Target, the prevent-host-death protein from Cetobacterium: MAINKISMKDYNRFIENILNELEIGKRVNLLTFKRDRKVSIIKISNEKFAVEEDGFKQKKFDDLNRHQVVKLMDKLRDIEFPRSNMLHINRK

Starting nanobody, numbered sequentially along its chain: EVQLVESGGGLVQPGGSLRLSCAASGRTFSNHAMAWFRQAPGQEREFVAGISRDGDSTLYADSVRGRFTNSRDNSKNTLYLQMNSLRAEDTAVYYCAAGSESSSYFGSDDDEYAYWGQGTLVTVSS

In silico complex, binder last:
Amino acid sequence: MAINKISMKDYNRFIENILNELEIGKRVNLLTFKRDRKVSIIKISNEKFAVEEDGFKQKKFDDLNRHQVVKLMDKLRDIEFPRSNMLHINRK
Amino acid sequence: EVQLVESGGGLVQPGGSLRLSCAASGRTFSNHAMAWFRQAPGQEREFVAGISRDGDSTLYADSVRGRFTNSRDNSKNTLYLQMNSLRAEDTAVYYCAAGSESSSYFGSDDDEYAYWGQGTLVTVSS
């Protein structure tokens, strides 16, 4: 199921779904309405992820397990999406 | 900035094997996830295999899984593609690709790769 937009009330559920379903080597991008800020999750292996922040801040977070991704994405929600009502979803 | 040069292509009979190499210039090879793509005459370029920066995770196109092995040696700045059980449909120019230092992506979307080699021809024919 290729969801291309989410409401922010679904953010945490969406992150859990992505972590269950994302294929090794693949990326999911979460973008603001204007597409001017982006946070991405990349699955590196079954137990390892990377997160890329490209918005108000530009940072890369490597070698993350599932729990660390969940915590980080919750923090990045407040940093990059503080007034967002929805996010565009793009998969690569 | 990285420059990539493929080698190891040639003529091989069906069922045979070849090993491709991709030599990278520059001191930052280990910062780049890498991939192999191929393009047969009259066809769109297609993904063959991707590999993480450290070489520990790989992704393969369904058509090559089980026959091809993607590996890298970061101490030698070299990416490898071991191709076994070759078939006529594997005939193509094979390209080495590298992602930007800002990305960990090693999947099938060629738009995600910033640096490309010139290619090496593999011909599988009787």

Every structure and outcome here was computed, and none was measured.

## Mutant 1: S103T

The CDR3 replacement S103T made the nanobody far more likely to bind, by the model. Serine had hydrogen bonded to target R27, and threonine reached both R27 and E52. Threonine keeps the hydroxyl and adds a methyl group on a branched side chain, which may have steadied the loop against these charged strand residues. This mutant became the best design so far.

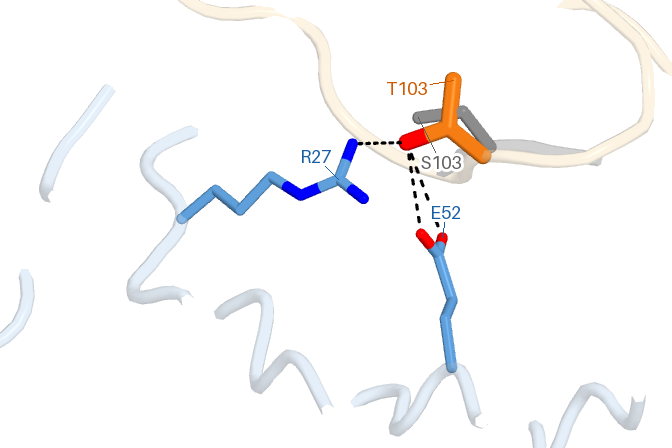
S103T beside target R27 and E52, with the old side chain in gray, the new one in orange and target residues in blue. These views use one predicted model apiece and draw its polar contacts as dashes; a bond that most other predictions lack is treated as absent in the text.

## Mutant 2: S57G+S102N

Predicted affinity was lower with S57G+S102N than for the best design so far. In CDR2, glycine gave up the serine's hydrogen bond to the backbone of target I44, while binder N102 only grazed target K60. Binder D56 gained a salt bridge to target K48, and binder R53 was no longer near the like charge of K60. However, CDR3 lost the hydrogen bonds from E101 to target K60 and from T103 to target R27, which may have outweighed those gains.

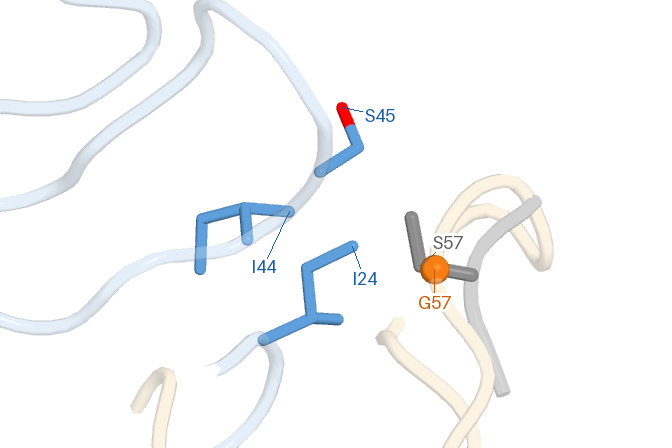
S57G with target I24, I44 and S45.

## Mutant 3: S57Y+T103S

S57Y+T103S was strongly disfavored by the calculation, and no reliable complex emerged. Tyrosine put a large ring where serine had bonded to the backbone of target I44. The reversion at 103 removed the beneficial threonine facing target R27 and E52, so it could account for the loss without any contribution from tyrosine.

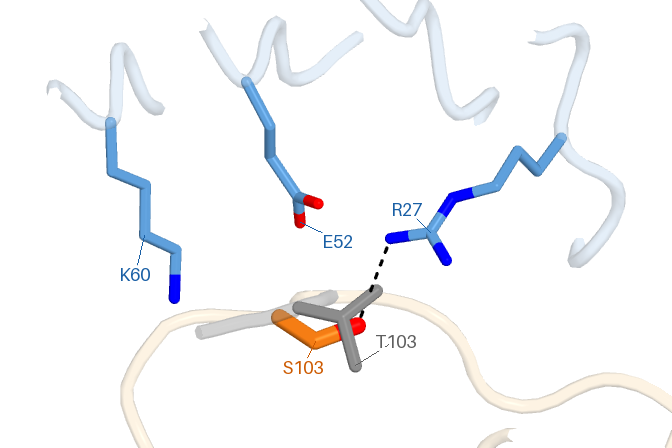
T103S with target R27, E52 and K60.

## Mutant 4: S102P+E112L

In silico, S102P+E112L underperformed by a wide margin. Binder E112 had formed salt bridges with target R27 and K92, which leucine cannot do. Binder S102 had made little contact, but proline there could have distorted CDR3. The model could not place this mutant with confidence, leaving both explanations open.

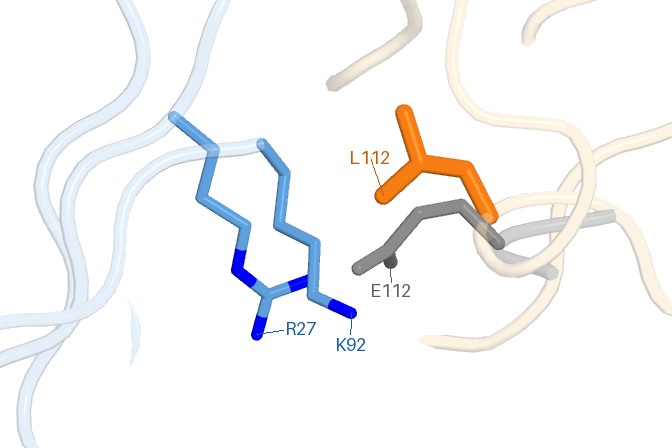
E112L laid onto the earlier design's pose, near target R27 and K92.

## Mutant 5: D109S

With D109S alone, the nanobody was expected to be a much weaker binder. The aspartate had lain against target K92 and formed a salt bridge with it, whereas the serine mutant had no dependable binding geometry. In this background, pairing that lysine with an acid appeared to matter.

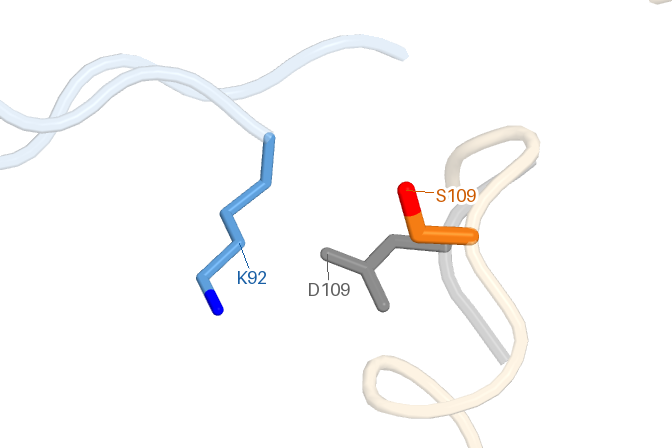
D109S superposed on the earlier design's pose, beside target K92.

## Mutant 6: S102H+D109G

Predicted affinity fell steeply for S102H+D109G, whose position on the target was uncertain. Glycine removed both the charge and the side chain that had met target K92, and histidine enlarged a residue that had only brushed target E52 and K60. The result agreed with D109S, although the histidine's share could not be separated.

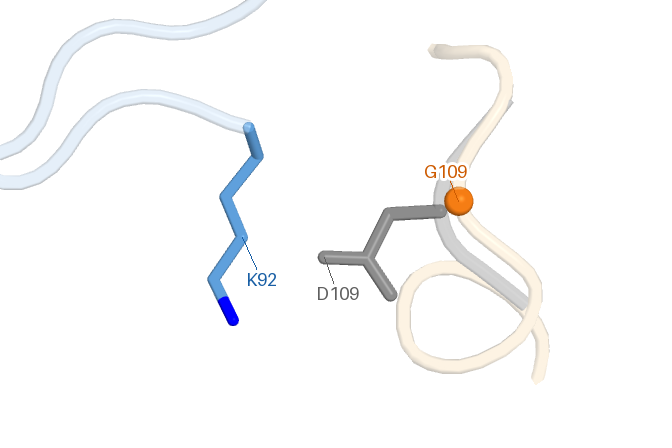
D109G and target K92, with the mutant laid onto the earlier design's pose.

## Mutant 7: S57D+E101P

The calculation heavily disfavored S57D+E101P and found no convincing arrangement for it. Binder E101 had hydrogen bonded to target K60 through its backbone, and proline, which restricts the backbone and lacks an amide hydrogen, may have disrupted that geometry. Aspartate at 57 also placed a charge where a neutral hydroxyl had met the backbone of target I44.

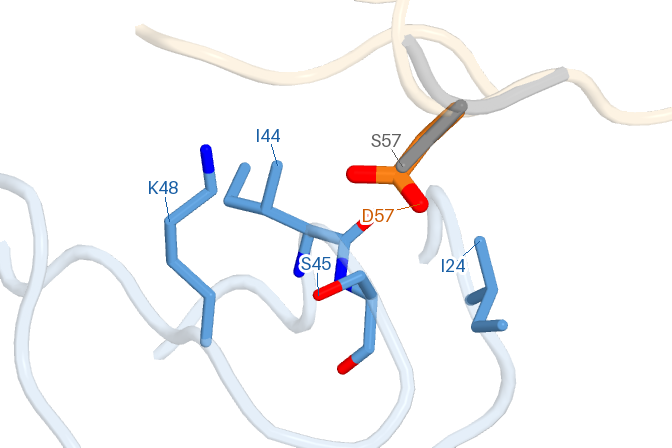
S57D overlaid on the earlier design's pose, with target I24, I44, S45 and K48.

## Mutant 8: S104D

By the model, S104D left the nanobody far less likely to bind. The backbone of binder S104 had hydrogen bonded to target E52, and the mutant's contacts could not be established. A plausible cause was repulsion, since the new carboxylate would sit near the target's acidic E52 and D62.

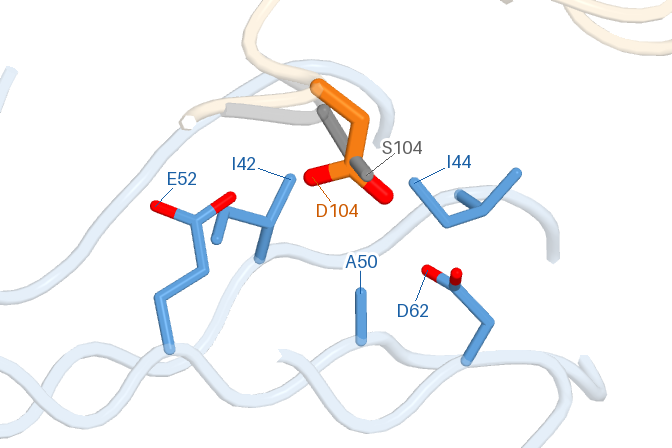
S104D laid onto the earlier design's pose, among target I42, I44, A50, E52 and D62.

## Mutant 9: T58R+S102Y

T58R+S102Y greatly underperformed the best design so far in silico. Both original residues had been peripheral, with binder T58 just reaching target I24 and binder S102 skimming target E52 and K60. The larger side chains may have disturbed their loops, but the mutant had no trustworthy pose and the old contacts did not explain the loss.

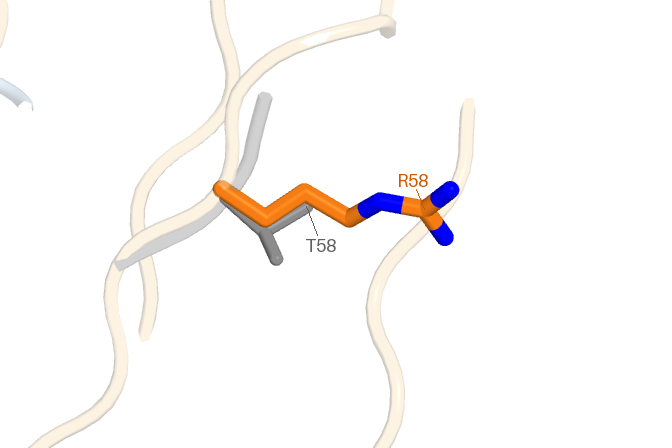
T58R superposed on the earlier design's pose, with no target residue close enough to draw.

## Mutant 10: D54W

D54W was expected to give a far weaker binder. This CDR2 aspartate had formed a salt bridge with target K48, and with tryptophan the model no longer settled on a complex. A bulky, neutral ring probably suited this charged patch poorly, though lost charge and added size could not be told apart.

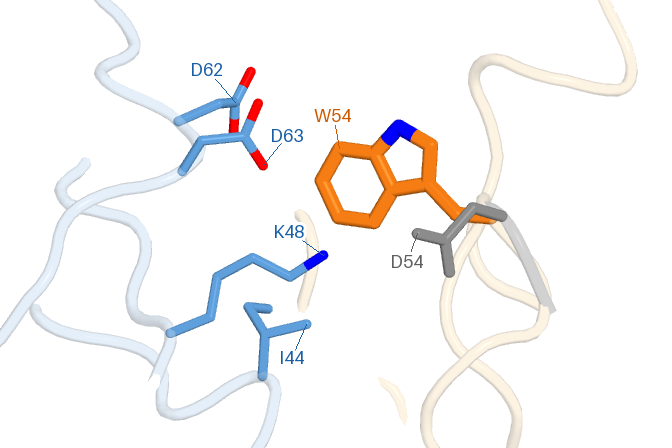
D54W overlaid on the earlier design's pose, with target I44, K48, D62 and D63.

## Mutant 11: E101D+S102R

For E101D+S102R, predicted affinity was much lower and the binding mode was unresolved. Aspartate kept the charge at 101 on a shorter side chain, while arginine added a long, positive one next door. Because binder E101 had bonded to target K60 through its backbone and S102 had hardly engaged the target, the old contacts offered no clear cause.

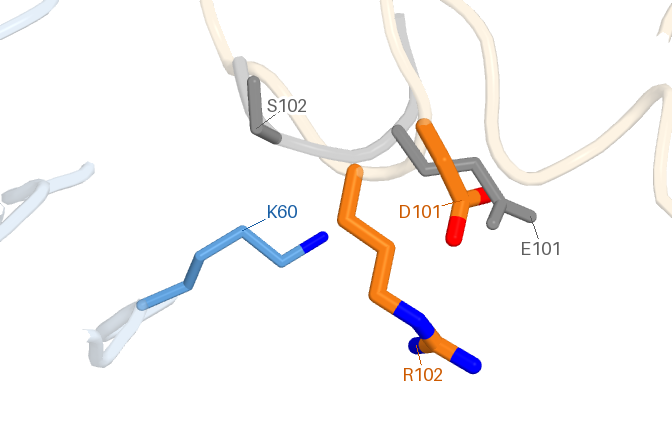
E101D+S102R laid onto the earlier design's pose, near target K60.

## Mutant 12: S102R+T103S

The model rated S102R+T103S as far less likely to bind. The contacts did not explain this: binder R102 grazed target E52 and K60 as serine had, and binder S103 retained the hydrogen bonds to target R27 and E52. Taken with the first mutant, the result suggested that threonine's value lay in its shape or its effect on the loop, beyond hydrogen bonding alone.

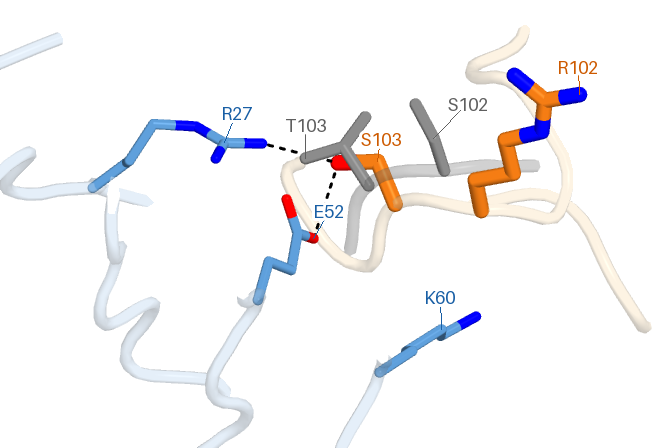
S102R+T103S with target R27, E52 and K60.

## Mutant 13: N31D+F106P

N31D+F106P was sharply disfavored by the calculation, which yielded no credible pose. N31 in CDR1 had made no consistent contact. Binder F106, in contrast, had rested against target I24, G25 and I44 and shared a backbone hydrogen bond with G25. Proline was therefore the likelier cause, as it removes the aromatic ring and constrains the backbone, but it was not tested alone.

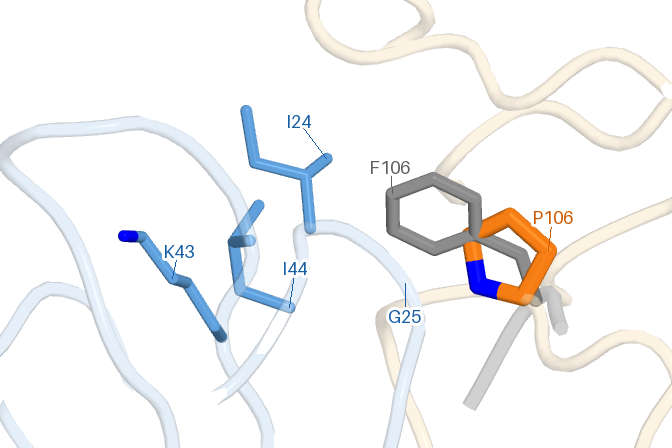
F106P superposed on the earlier design's pose, with target I24, G25, K43 and I44.

## Mutant 14: L59F

Predicted affinity was essentially unchanged by L59F. The CDR2 leucine had lightly touched target I24 and K26, and phenylalanine made fuller contact with K26. Meanwhile, binder F106 lost its backbone hydrogen bond to target G25, so gain and loss may have cancelled. The design carrying only S103T remained the best so far.

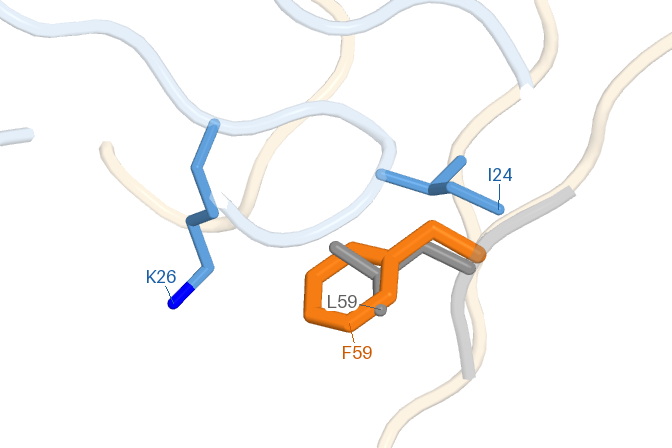
L59F beside target I24 and K26.

## Mutant 15: S57G+D109S

S57G+D109S outperformed the best design so far in silico, and both replacements were carried forward. Glycine gave up the bond to the backbone of target I44, but binder D56 gained a salt bridge to target K48, as it had in mutant 2. Binder S109 still lay against target K92, and binder D111 took over the salt bridge to that lysine.

Since D109S alone had been very costly, its effect evidently depended on position 57. Glycine's flexibility may have let CDR2 bring D56 to the target, although this had not been enough alongside S102N.

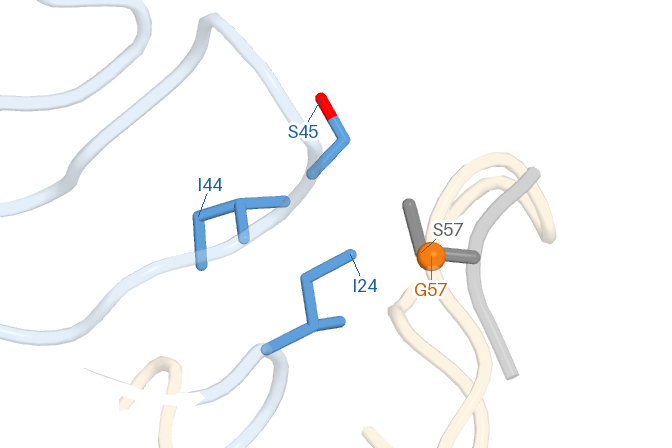
S57G near target I24, I44 and S45.

## Mutant 16: S102R+S108T

Adding S102R+S108T gave what was expected to be a stronger binder, and it became the best design so far. The contacts showed no reason for the gain. Binder position 102 still only skimmed target E52 and K60, position 108 stayed at the margin of target K26, and binder D54 came near the like charge of target D63.

Arginine at 102 had accompanied large losses with E101D or T103S, so its surroundings seemed to matter. Neither new replacement could be credited separately.

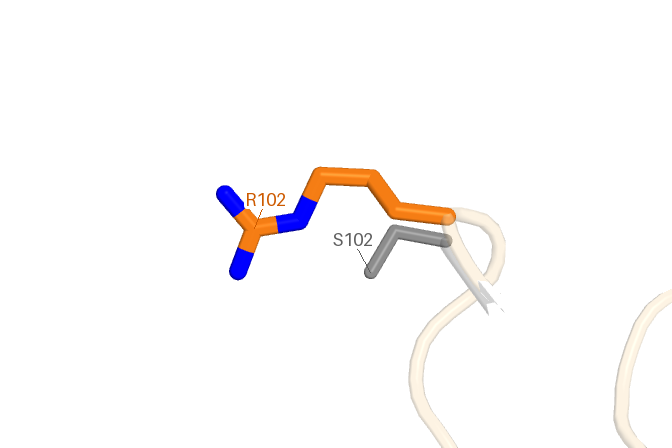
S102R, with no target residue near enough to be drawn.

## Mutant 17: G107H

G107H lowered predicted affinity. The glycine had shared a backbone hydrogen bond with target G25, whereas histidine bonded to target R27 and the nanobody shifted. In the new pose, binder R53 paired with target D63 and left the like charge of K60, while binder L59 and E101 leaned on target G25 and K60, respectively. The hydrogen bonds from binder E101 to target K60 and from binder T103 to target E52 were lost. The original fit probably left little room for a side chain at 107.

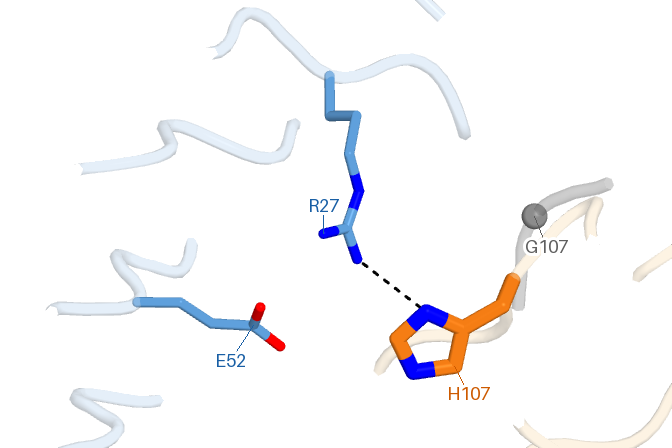
G107H with target R27 and E52, the old binder laid onto the new pose.

## Mutant 18: D56G

With D56G, the nanobody was much less likely to bind, by the model. Glycine removed the carboxylate that had paired with target K48, and no well-defined complex remained. This supported the inference that the salt bridge gained alongside S57G had become important, though a run of glycines could also have made CDR2 too flexible.

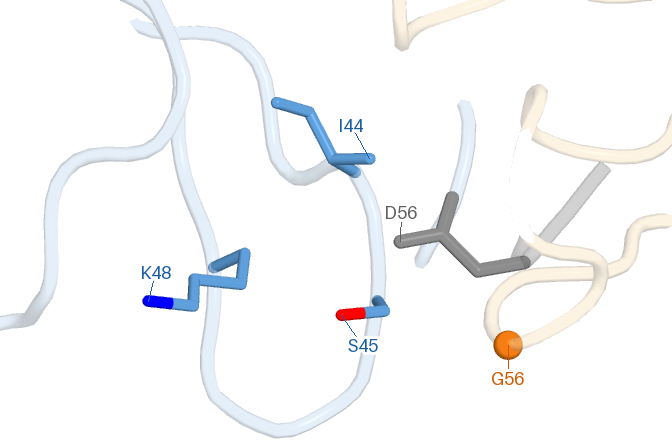
D56G with target I44, S45 and K48.

## The overall best design and the target's preferences

The best design overall was mutant 16, which carried S57G+S102R+S103T+S108T+D109S. Its predicted affinity was far higher than that of the starting nanobody, and its interface was modelled with confidence.

Final sequence: EVQLVESGGGLVQPGGSLRLSCAASGRTFSNHAMAWFRQAPGQEREFVAGISRDGDGTLYADSVRGRFTNSRDNSKNTLYLQMNSLRAEDTAVYYCAAGSERTSYFGTSDDEYAYWGQGTLVTVSS

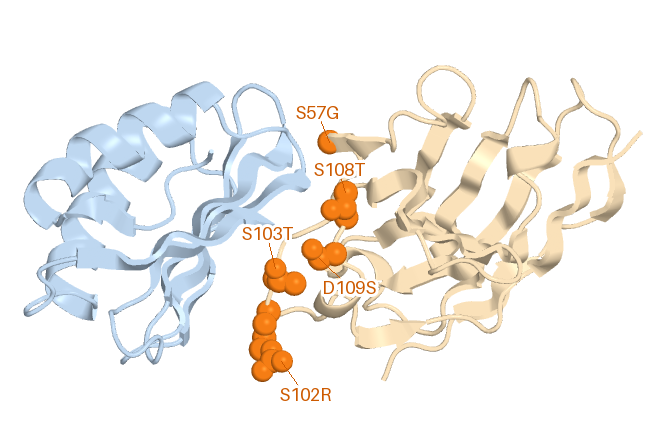
The whole final complex, with the target in pale blue, the binder in pale orange and the side chains that differ from the start as orange spheres.

The predictions favored a CDR3 fitted closely to the target's strands. Threonine at binder 103, facing target R27 and E52, gave the clearest single gain. Around it, the backbones of binder E101, S104 and G107 bonded to target K60, E52 and G25, respectively, and S104 also reached target D62. Aromatic side chains supplied packing, with binder F106 against target I24, G25 and I44, and binder Y105, which was never varied, against target R27 and K92.

The calculations also favored acids opposite the target's basic residues: binder D54 and D56 at K48, D111 at K92, and E112 at R27 and K92. Serine at binder 109 was accepted only with glycine at 57, in designs where D111 supplied the salt bridge. Position 59 took leucine or phenylalanine about equally, while R102 and T108 were supported only as a pair.

On their own, the disfavored changes were removing the acid at binder 54, 56 or 109, adding an acid at 104, and putting histidine at 107. Prolines at 101, 102 and 106, leucine at 112, and tyrosine or aspartate at 57 appeared only in strongly disfavored pairs, so the predicted case against each was less direct.